# Fitting an antibody to an HxlR-type protein

How does an antibody grip a surface where methionines sit among arginines and acidic residues? It must cover greasy side chains without leaving charges cut off from both water and a partner. That is the problem posed by this largely helical site on an HTH hxlR-type domain-containing protein from Actinomycetes.

The target: MADPDTHDQTADFEHIDDEVCRSFQRSIEIAGRKWSAAVLMASMRGARRFVEYRSRITGISNQLLSQRLGELEGHGLIERVVVPSTPVQISYRPTDKGASLMRVLHPLVEWSVDNDPLNAPPG

The starting antibody Fv: VH: QVQLVQSGAEVKKPGASVKVSCKASGYTSDFQYMHWVRQAPGQGLEWMGRIFPYDGLIKYAPRLQDRVTMTRDTSTSTVYMELSSLRSEDTAVYYCARDEEFYSSDMEYWGQGTTVTVSS VL: DVVMTQSPLSLPVTLGQPASISCKSSQSLGENVIFVSLNWFQQRPGQSPRRLIYEISNRASGVPDRFSGSGSGTDFTLKISRVEAEDVGVYYCMQGSLRSSTFGQGTRLEIK

Modelled complex:
């Protein structure tokens, strides 16, 4: 129970526990892996079948795309949907969790545009 | 279908400010950029900047950043552009435009335009 | 800043004949269209711009198949296979990126 007479604004940062740190690190590692953001972006923009993802993401190999879709599915950011038909159709669509991640990443996108010296325009 | 409706024409004197609104209706979300683009008489299109309505974060065109302010009201699906210290060369039609796709800068939907005339 | 340069700036065309508009960027627009895109817009007299082509070569909804886009790197082209009277107007290319959006100067298409 917090003591209201001793509350220090910097104390909130001193109480970040190991589980919160690990959770944050996992989220950053997912978002930062090569092609992961592009795959999730393509999914948010309507890609569903494998070939649609591949066509929207120039330069990705079939093997790497398959790997990224599996990883994103494993983290609950994309779901794999099996349509019972002949032949069986597979589609990948974003989950609510995946959409939420893409929304909260927008400030990082803006920060990156403003602070990446390799892409910043001269003075 | 998304529709963008802008506020009406304005006549201003040099040194004044103008605030133009753009209300989105139809099936809309806060997760597509809204842009402002202007066109002086007989001239081409000039991008002024964009806002992401979800978080209110903005990118301004460098030429205009000292005089333009963009805001939004998510409860009414409306974005605003205010241009200050008006000059005669600011006479133009001001358009809002909205992306169709997430993070795309595609400007699929356009408002009808708002004519701003700056004259003494 | 990316500069988009269109040519020609004025394009008189005979009805029924093809038209071609070039757009060149001052730097490569990259390989991944999700982050950087090339678009084409049509502005008829007295109207707001209308998107014709997105992501270099995809027609927007409701755009006739006589319009096509192509290109890569720094060189992009809009083609109209058979010009119709309703095609009169100004055509703009635009690069869109998370950093900025930039329009070409416009190409005025007129019927001879």
């Amino acid at each position: 129970m917090a003591d209201p007479d001793t509350h220090d604004q910097t104390a909130d940062f001193e109480h970040i526990d190991d589980e919160v740190c690990r959770s944050f690190q996992r989220s950053i590692e997912i978002a930062g892996r090569k092609w992961s953001a592009a795959v999730l972006m393509a999914s948010m923009r309507g890609a569903r079948r494998f070939v649609e993802y591949r066509s929207r993401i120039t330069g990705i190999s079939n093997q790497l795309l398959s790997q990224r879709l599996g990883e994103l599915e494993g983290h609950g950011l994309i779901e794999r949907v099996v349509v019972p038909s002949t032949p069986v159709q597979i589609s990948y669509r974003p989950t609510d969790k995946g959409a939420s991640l893409m929304r909260v990443l927008h400030p990082l996108v803006e920060w990156s545009v403003d602070n990446d010296p390799l892409n910043a325009p001269p003075g | 279908q998304v529709q963008l409706v802008q506020s009406g024409a304005e006549v201003k004197k040099p040194g004044a400010s103008v605030k133009v609104s753009c209300k989105a209706s139809g099936y809309t979300s806060d997760f597509q950029y809204m842009h402002w683009v202007r066109q002086a008489p007989g001239q081409g299109l000039e991008w002024m900047g964009r806002i992401f309505p979800y978080d209110g974060l903005i990118k301004y065109a460098p030429r205009l950043q000292d005089r333009v302010t963009m805001t939004r009201d998510t409860s009414t699906s409306t974005v605003y552009m205010e241009l200050s210290s008006l000059r005669s060369e600011d006479t133009a039609v001001y358009y809002c435009a909205r992306d169709e796709e997430f993070y795309s800068s595609d400007m699929e939907y356009w408002g009808q335009g708002t004519t701003v005339t700056v004259s003494s | 800043d990316v500069v988009m340069t269109q040519s020609p700036l004025s394009l008189p065309v005979t009805l029924g004949q093809p038209a071609s508009i070039s757009c060149k960027s001052s730097q490569s627009l990259g390989e991944n269209v999700i982050f950087v895109s090339l678009n084409w817009f049509q502005q008829r007299p007295g109207q707001s711009p209308r998107r014709l082509i997105y992501e270099i070569s995809n027609r927007a909804s409701g755009v006739p198949d006589r319009f096509s886009g192509s290109g890569s790197g720094t060189d992009f082209t809009l083609k109209i296979s058979r010009v119709e009277a309703e095609d009169v107007g100004v055509y703009y290319c635009m690069q869109g990126s998370l950093r900025s959006s930039t329009f070409g100067q416009g190409t005025r298409l007129e019927i001879k």

All structures here are computed, and the binding outcomes are estimated from them rather than measured. H: and L: mark the antibody's heavy and light chains, unprefixed residues belong to the target, and numbering is sequential along each chain.

## Round 1: H:F31D, H:D55L, H:K59H

Do H:F31D, H:D55L and H:K59H make the binder less sticky? Yes, far less, by prediction. Originally, H:Phe31 rests against Arg103, H:Asp55 hydrogen-bonds to His106, and H:Lys59 forms salt bridges with Glu110 and Asp114. The variant cannot be placed reliably, and no single swap can be blamed.

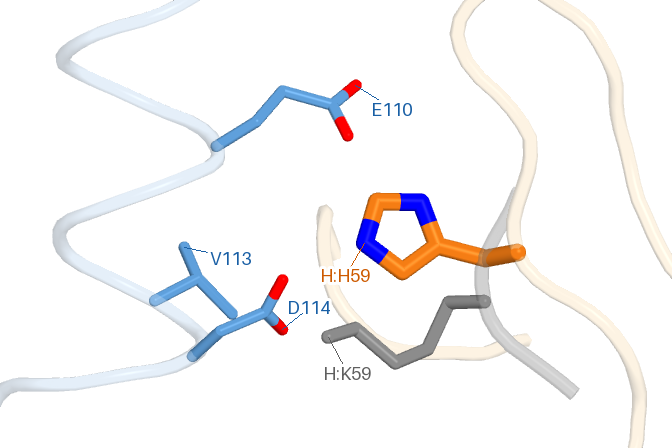
H:K59H near Glu110 and Asp114, with the old side chain gray, the new one orange and target residues blue. Only one of the repeated predictions is pictured each time, with dashes for its possible hydrogen bonds; some don't hold up in repeat predictions, and the text doesn't count them.

## Round 2: H:Y103Q, L:N32E, L:L98I

What is the verdict on H:Y103Q, L:N32E and L:L98I? Unfavorable: predicted binding is much weaker. H:Tyr103 lies against Met41 and His106 and hydrogen-bonds to the target backbone, whereas both light-chain residues only graze the surface. Losing the tyrosine is the likeliest cause, though the new contacts are uncertain.

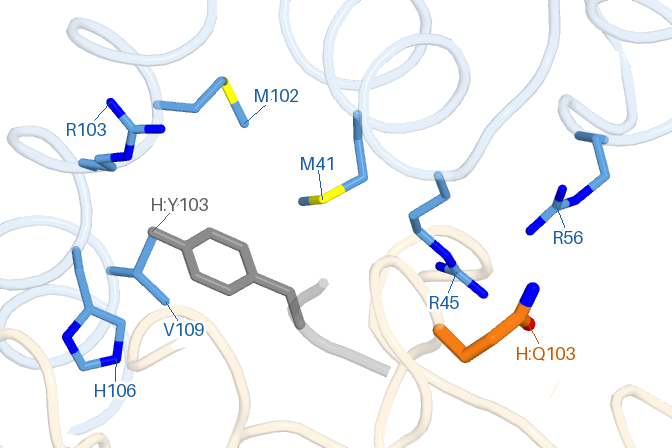
H:Y103Q near Met41, Met102 and His106, with the variant laid onto the earlier pose.

## Round 3: L:N32F, L:L98E

Should L:N32F with L:L98E bind worse than the running best? Yes, it is expected to. L:Asn32 skims Arg56, Ile57 and Thr58, while L:Leu98 skims Val109 and Val113. These faint contacts do not explain the loss, and the variant has no dependable model.

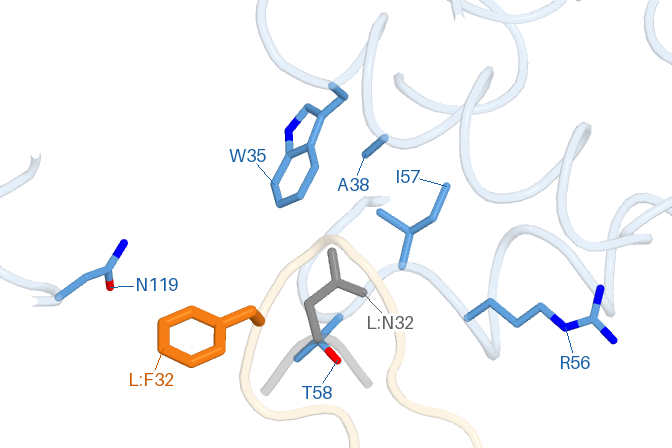
L:N32F with Arg56, Ile57 and Thr58.

## Round 4: L:F35H

What happens to affinity with L:F35H? Predicted affinity falls sharply. L:Phe35 sits against Ala38, and with histidine the binder finds no convincing placement. A more polar ring probably suits this nonpolar patch poorly.

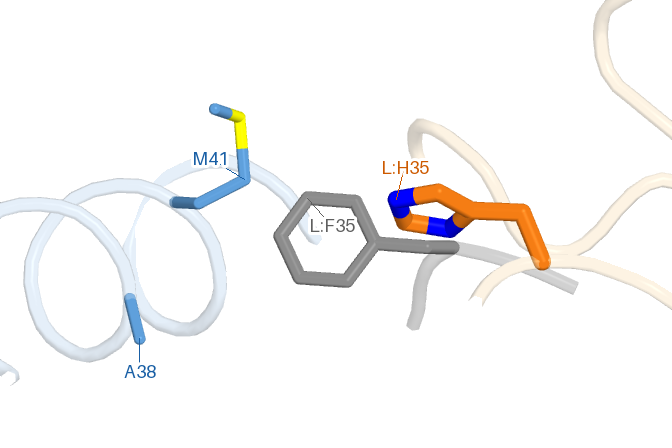
L:F35H beside Ala38 and Met41.

## Round 5: H:Y54V, L:I34L, L:R99H

Is the binder less sticky with H:Y54V, L:I34L and L:R99H? No, it is modelled as about equally sticky, so the start remains the running best. H:Val54 still meets Arg103, L:Leu34 keeps its backbone hydrogen bond to Arg45, and L:His99 still covers Val113. Each replacement appears to do much of its predecessor's job.

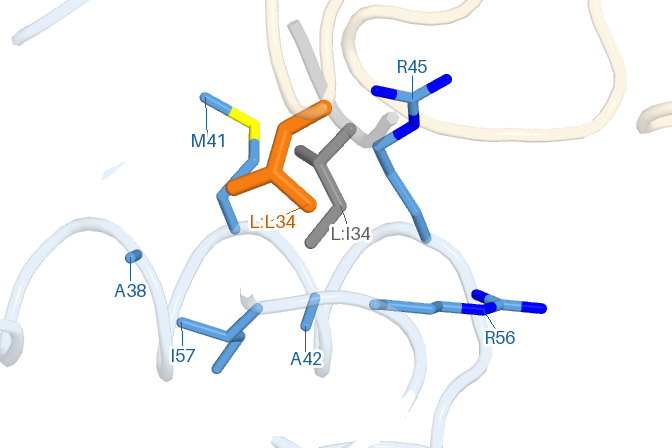
L:I34L among Ala38, Met41, Arg45 and Arg56.

## Round 6: H:F31D

How should we judge H:F31D alone? Favorably: predicted binding is stronger, and this becomes the running best. Like the phenylalanine, H:Asp31 lies against Arg103, but it adds a salt bridge. That pairing apparently outweighs a lost hydrogen bond from H:Tyr103 to the Met102 backbone. Round 1's loss therefore probably involves H:D55L, H:K59H or both.

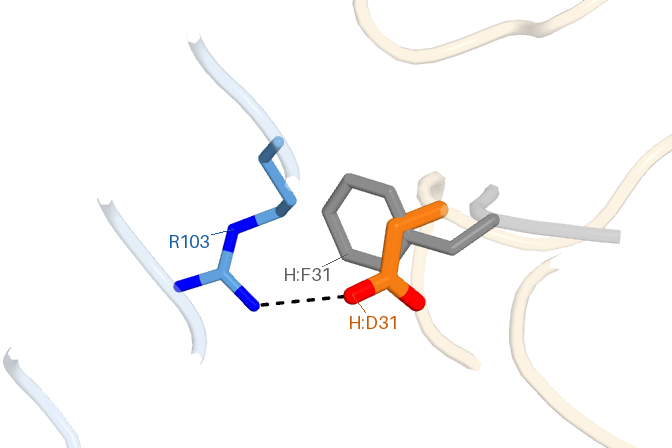
H:F31D beside Arg103.

## Round 7: H:D31Q, H:F52L, H:S104L

Would H:D31Q, H:F52L and H:S104L bind worse than the running best? Yes, far worse in the prediction. The swaps remove the charge facing Arg103 and the ring against His106, and enlarge a residue whose backbone bonds to Arg45. Any could matter, and no trustworthy complex emerges.

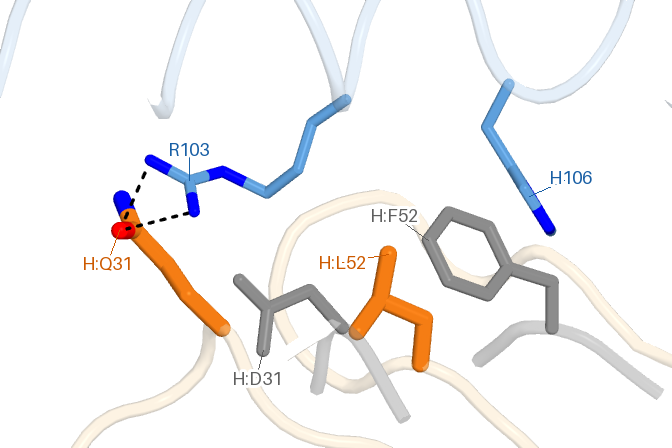
H:D31Q and H:F52L near Arg103 and His106.

## Round 8: H:Y54D

Where does affinity go with H:Y54D? Computed affinity falls. H:Tyr54 leans on Arg103, but aspartate hardly reaches it, and neighboring H:Asp55 loses its packing against His106. This position seems to need nonpolar bulk: an acid near an arginine does not guarantee a salt bridge.

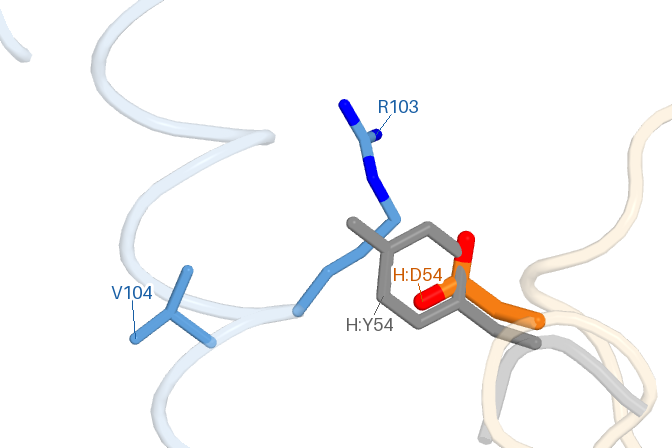
H:Y54D near Arg103 and Val104.

## Round 9: H:E101R, H:F102L

Do H:E101R and H:F102L loosen the grip? No, the predicted grip tightens, and both swaps carry forward. H:Arg101 lies along Arg45 and Gly46, giving up glutamate's hydrogen bond to Gly46 and approaching the like charge of Arg48. H:Leu102 keeps only Met44 from phenylalanine's broader footprint.

These changes hardly explain a gain. It may arise nearby, where H:Tyr103 regains its bond to Met102 and L:Phe35 meets Met41.

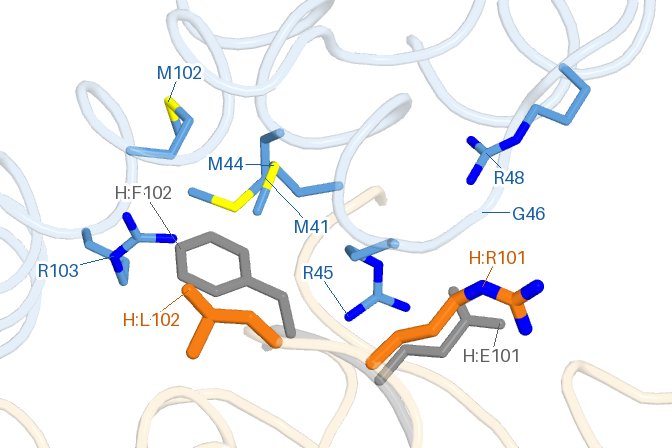
H:E101R and H:F102L near Met44, Arg45, Gly46 and Arg48.

## Round 10: H:L102M, L:F35Y, L:S37G

What is the verdict on H:L102M, L:F35Y and L:S37G? Favorable: modelled binding strengthens, and all three join the running best. H:Met102 reaches beyond Met44 to the target's Ala99, Met102 and Arg103. L:Tyr35 touches Met41 more lightly than phenylalanine does, and L:Gly37, like serine, just brushes Arg45.

Backbone hydrogen bonds also form from H:Ser104 to Arg45 and from L:Glu31 to Thr58. Flexible methionine plausibly fits better than branched leucine, but its contribution is not isolated.

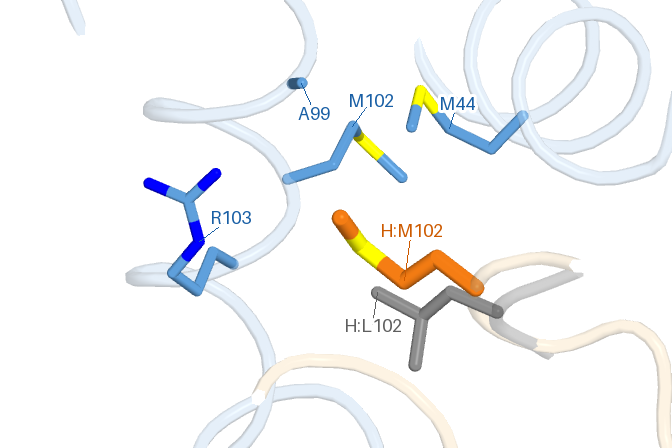
H:L102M among the target's Met44, Ala99, Met102 and Arg103.

## Round 11: H:Y54N, H:R101G, H:Y103F

Should we expect worse binding from H:Y54N, H:R101G and H:Y103F? Yes, the prediction is worse than for the running best. H:Asn54 keeps Arg103 but loses Val104, and H:Gly101 gives up Arg45 and Gly46. H:Phe103 loses Val109 and lacks the hydroxyl that bonds to the Met102 backbone. Any of these losses could contribute.

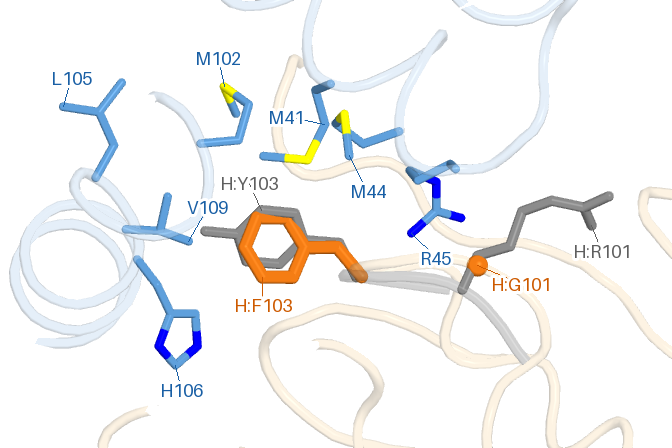
H:Y103F and H:R101G near Met44, Arg45, Met102 and His106.

## Round 12: H:L57D, H:Y103L, L:Y35E

What do H:L57D, H:Y103L and L:Y35E do to affinity? Predicted affinity drops steeply. H:Asp57 loses Pro107 and sets a negative charge beside Glu110. H:Leu103 lets go of Met102 and Val109, while L:Glu35 makes no lasting contact. Repulsion and thinner packing probably combine.

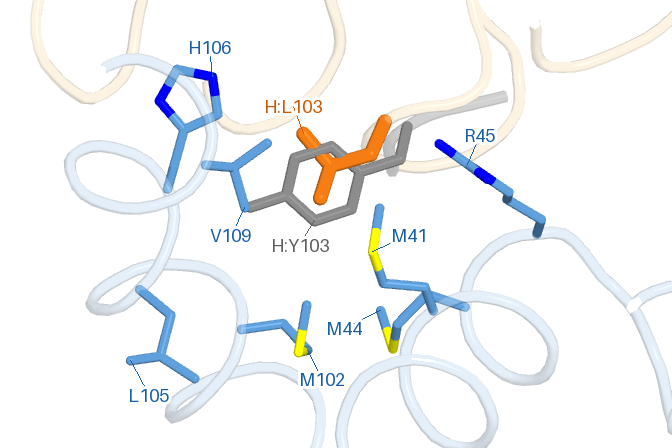
H:Y103L among Met41, Met102, His106 and Val109.

## Round 13: L:I34D, L:E55W

Does the binder become less sticky with L:I34D and L:E55W? No, its computed stickiness is about the same, and neither swap is kept. L:Asp34 loses isoleucine's packing against Ala38, Ala42, Arg56 and Ile57, while L:Trp55 trades a salt bridge with Arg56 for packing. Tryptophan might compensate, but the contacts leave this tolerance largely unexplained.

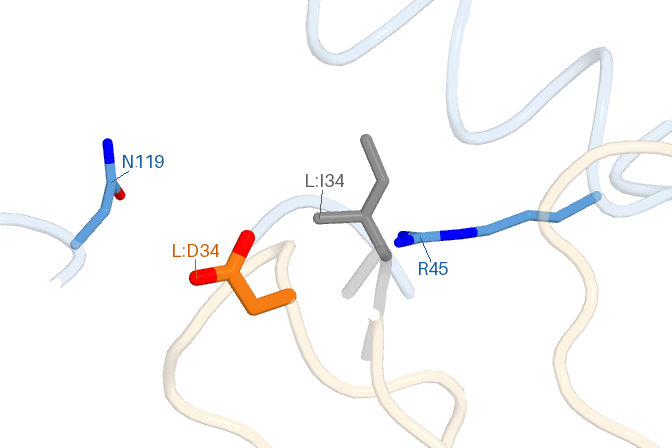
L:I34D with Arg45 and Asn119, the old binder laid onto the new pose.

## Round 14: H:L57I, H:R101K, H:Y103F

What is the ruling on H:L57I, H:R101K and H:Y103F? Indifferent: predicted binding shows no real change, and the running best stands. H:Ile57 and H:Lys101 preserve their predecessors' contacts, and H:Phe103 still covers Met41, Met102 and His106. The tyrosine hydroxyl thus looks dispensable, which points to H:Y54N or H:R101G in round 11.

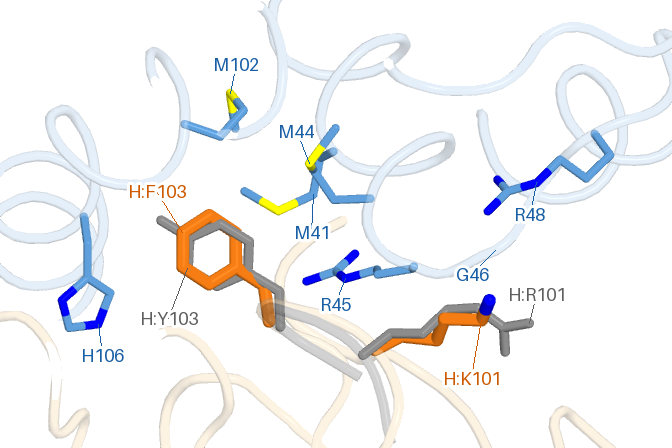
H:Y103F and H:R101K near Met41, Arg45, Arg48 and His106.

## Round 15: L:Y35L

Should L:Y35L bind worse than the running best? No, it is predicted to bind about as well, and tyrosine stays. Leucine settles against Met41, which tyrosine only grazes, while backbone bonds to Arg45 and Thr58 disappear elsewhere. Set beside histidine and glutamate, this suggests that hydrophobic character matters more here than a ring.

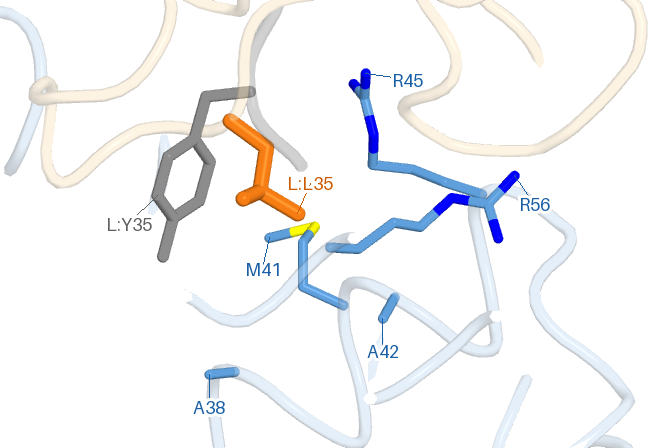
L:Y35L near Ala38, Met41 and Ala42.

## Round 16: H:L57I, H:Y103F, L:I34F

How does affinity respond to H:L57I, H:Y103F and L:I34F? Modelled affinity holds steady, leaving the running best unchanged. The heavy-chain swaps behave as in round 14. L:Phe34 leaves isoleucine's patch around Ala42 and Arg56 for Ser112, Val113, Asp116 and Asn119, suggesting that this loop can settle in more than one place.

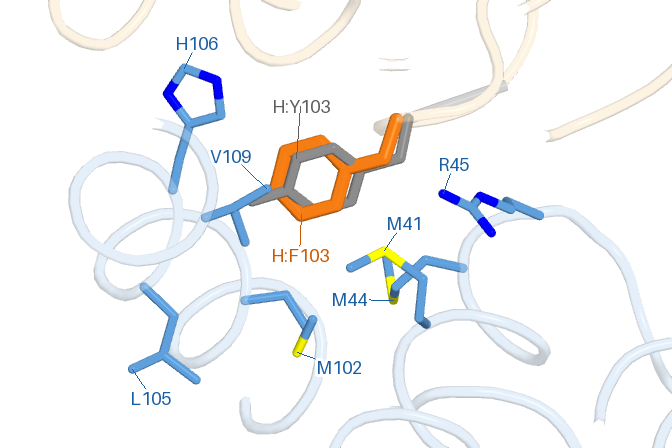
H:Y103F among Met41, Met102 and His106.

## What this target wants

The overall best is the design from round 10, predicted to bind far better than the start. It carries H:F31D, H:E101R, H:F102M, L:F35Y and L:S37G.

Its sequence: VH: QVQLVQSGAEVKKPGASVKVSCKASGYTSDDQYMHWVRQAPGQGLEWMGRIFPYDGLIKYAPRLQDRVTMTRDTSTSTVYMELSSLRSEDTAVYYCARDERMYSSDMEYWGQGTTVTVSS VL: DVVMTQSPLSLPVTLGQPASISCKSSQSLGENVIYVGLNWFQQRPGQSPRRLIYEISNRASGVPDRFSGSGSGTDFTLKISRVEAEDVGVYYCMQGSLRSSTFGQGTRLEIK

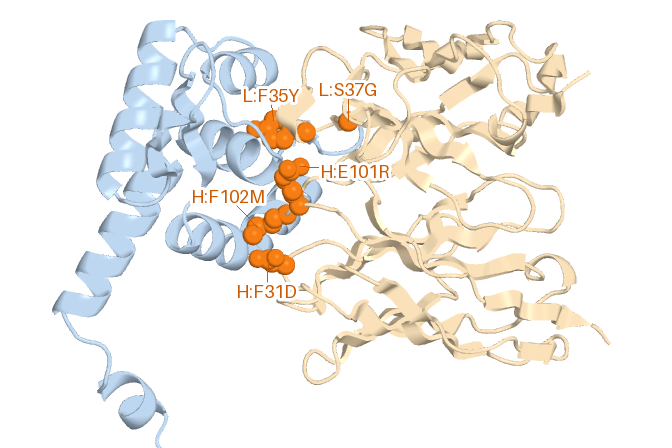
The final complex, with the target pale blue, the binder pale orange and side chains that differ from the start as orange spheres.

Around Arg103, the predictions favor an acid at H:31 and a side chain with nonpolar bulk, such as tyrosine, at H:54. Over the target's methionines, they favor an aromatic ring at H:103, methionine at H:102 and a largely hydrophobic residue at L:35. Arginine or lysine suits H:101, along Arg45. Of these positions, only H:31, H:54 and L:35 are tested by lone swaps.

On the evidence of combined swaps, the predictions also favor keeping H:Phe52 and H:Asp55 against His106, leucine or isoleucine at H:57, and H:Lys59 paired with Glu110 and Asp114. L:34 appears permissive despite its extensive contacts. The choices to avoid are aspartate at H:54 and histidine at L:35 and, less certainly, acids at H:57 or L:35 and loss of the ring at H:103.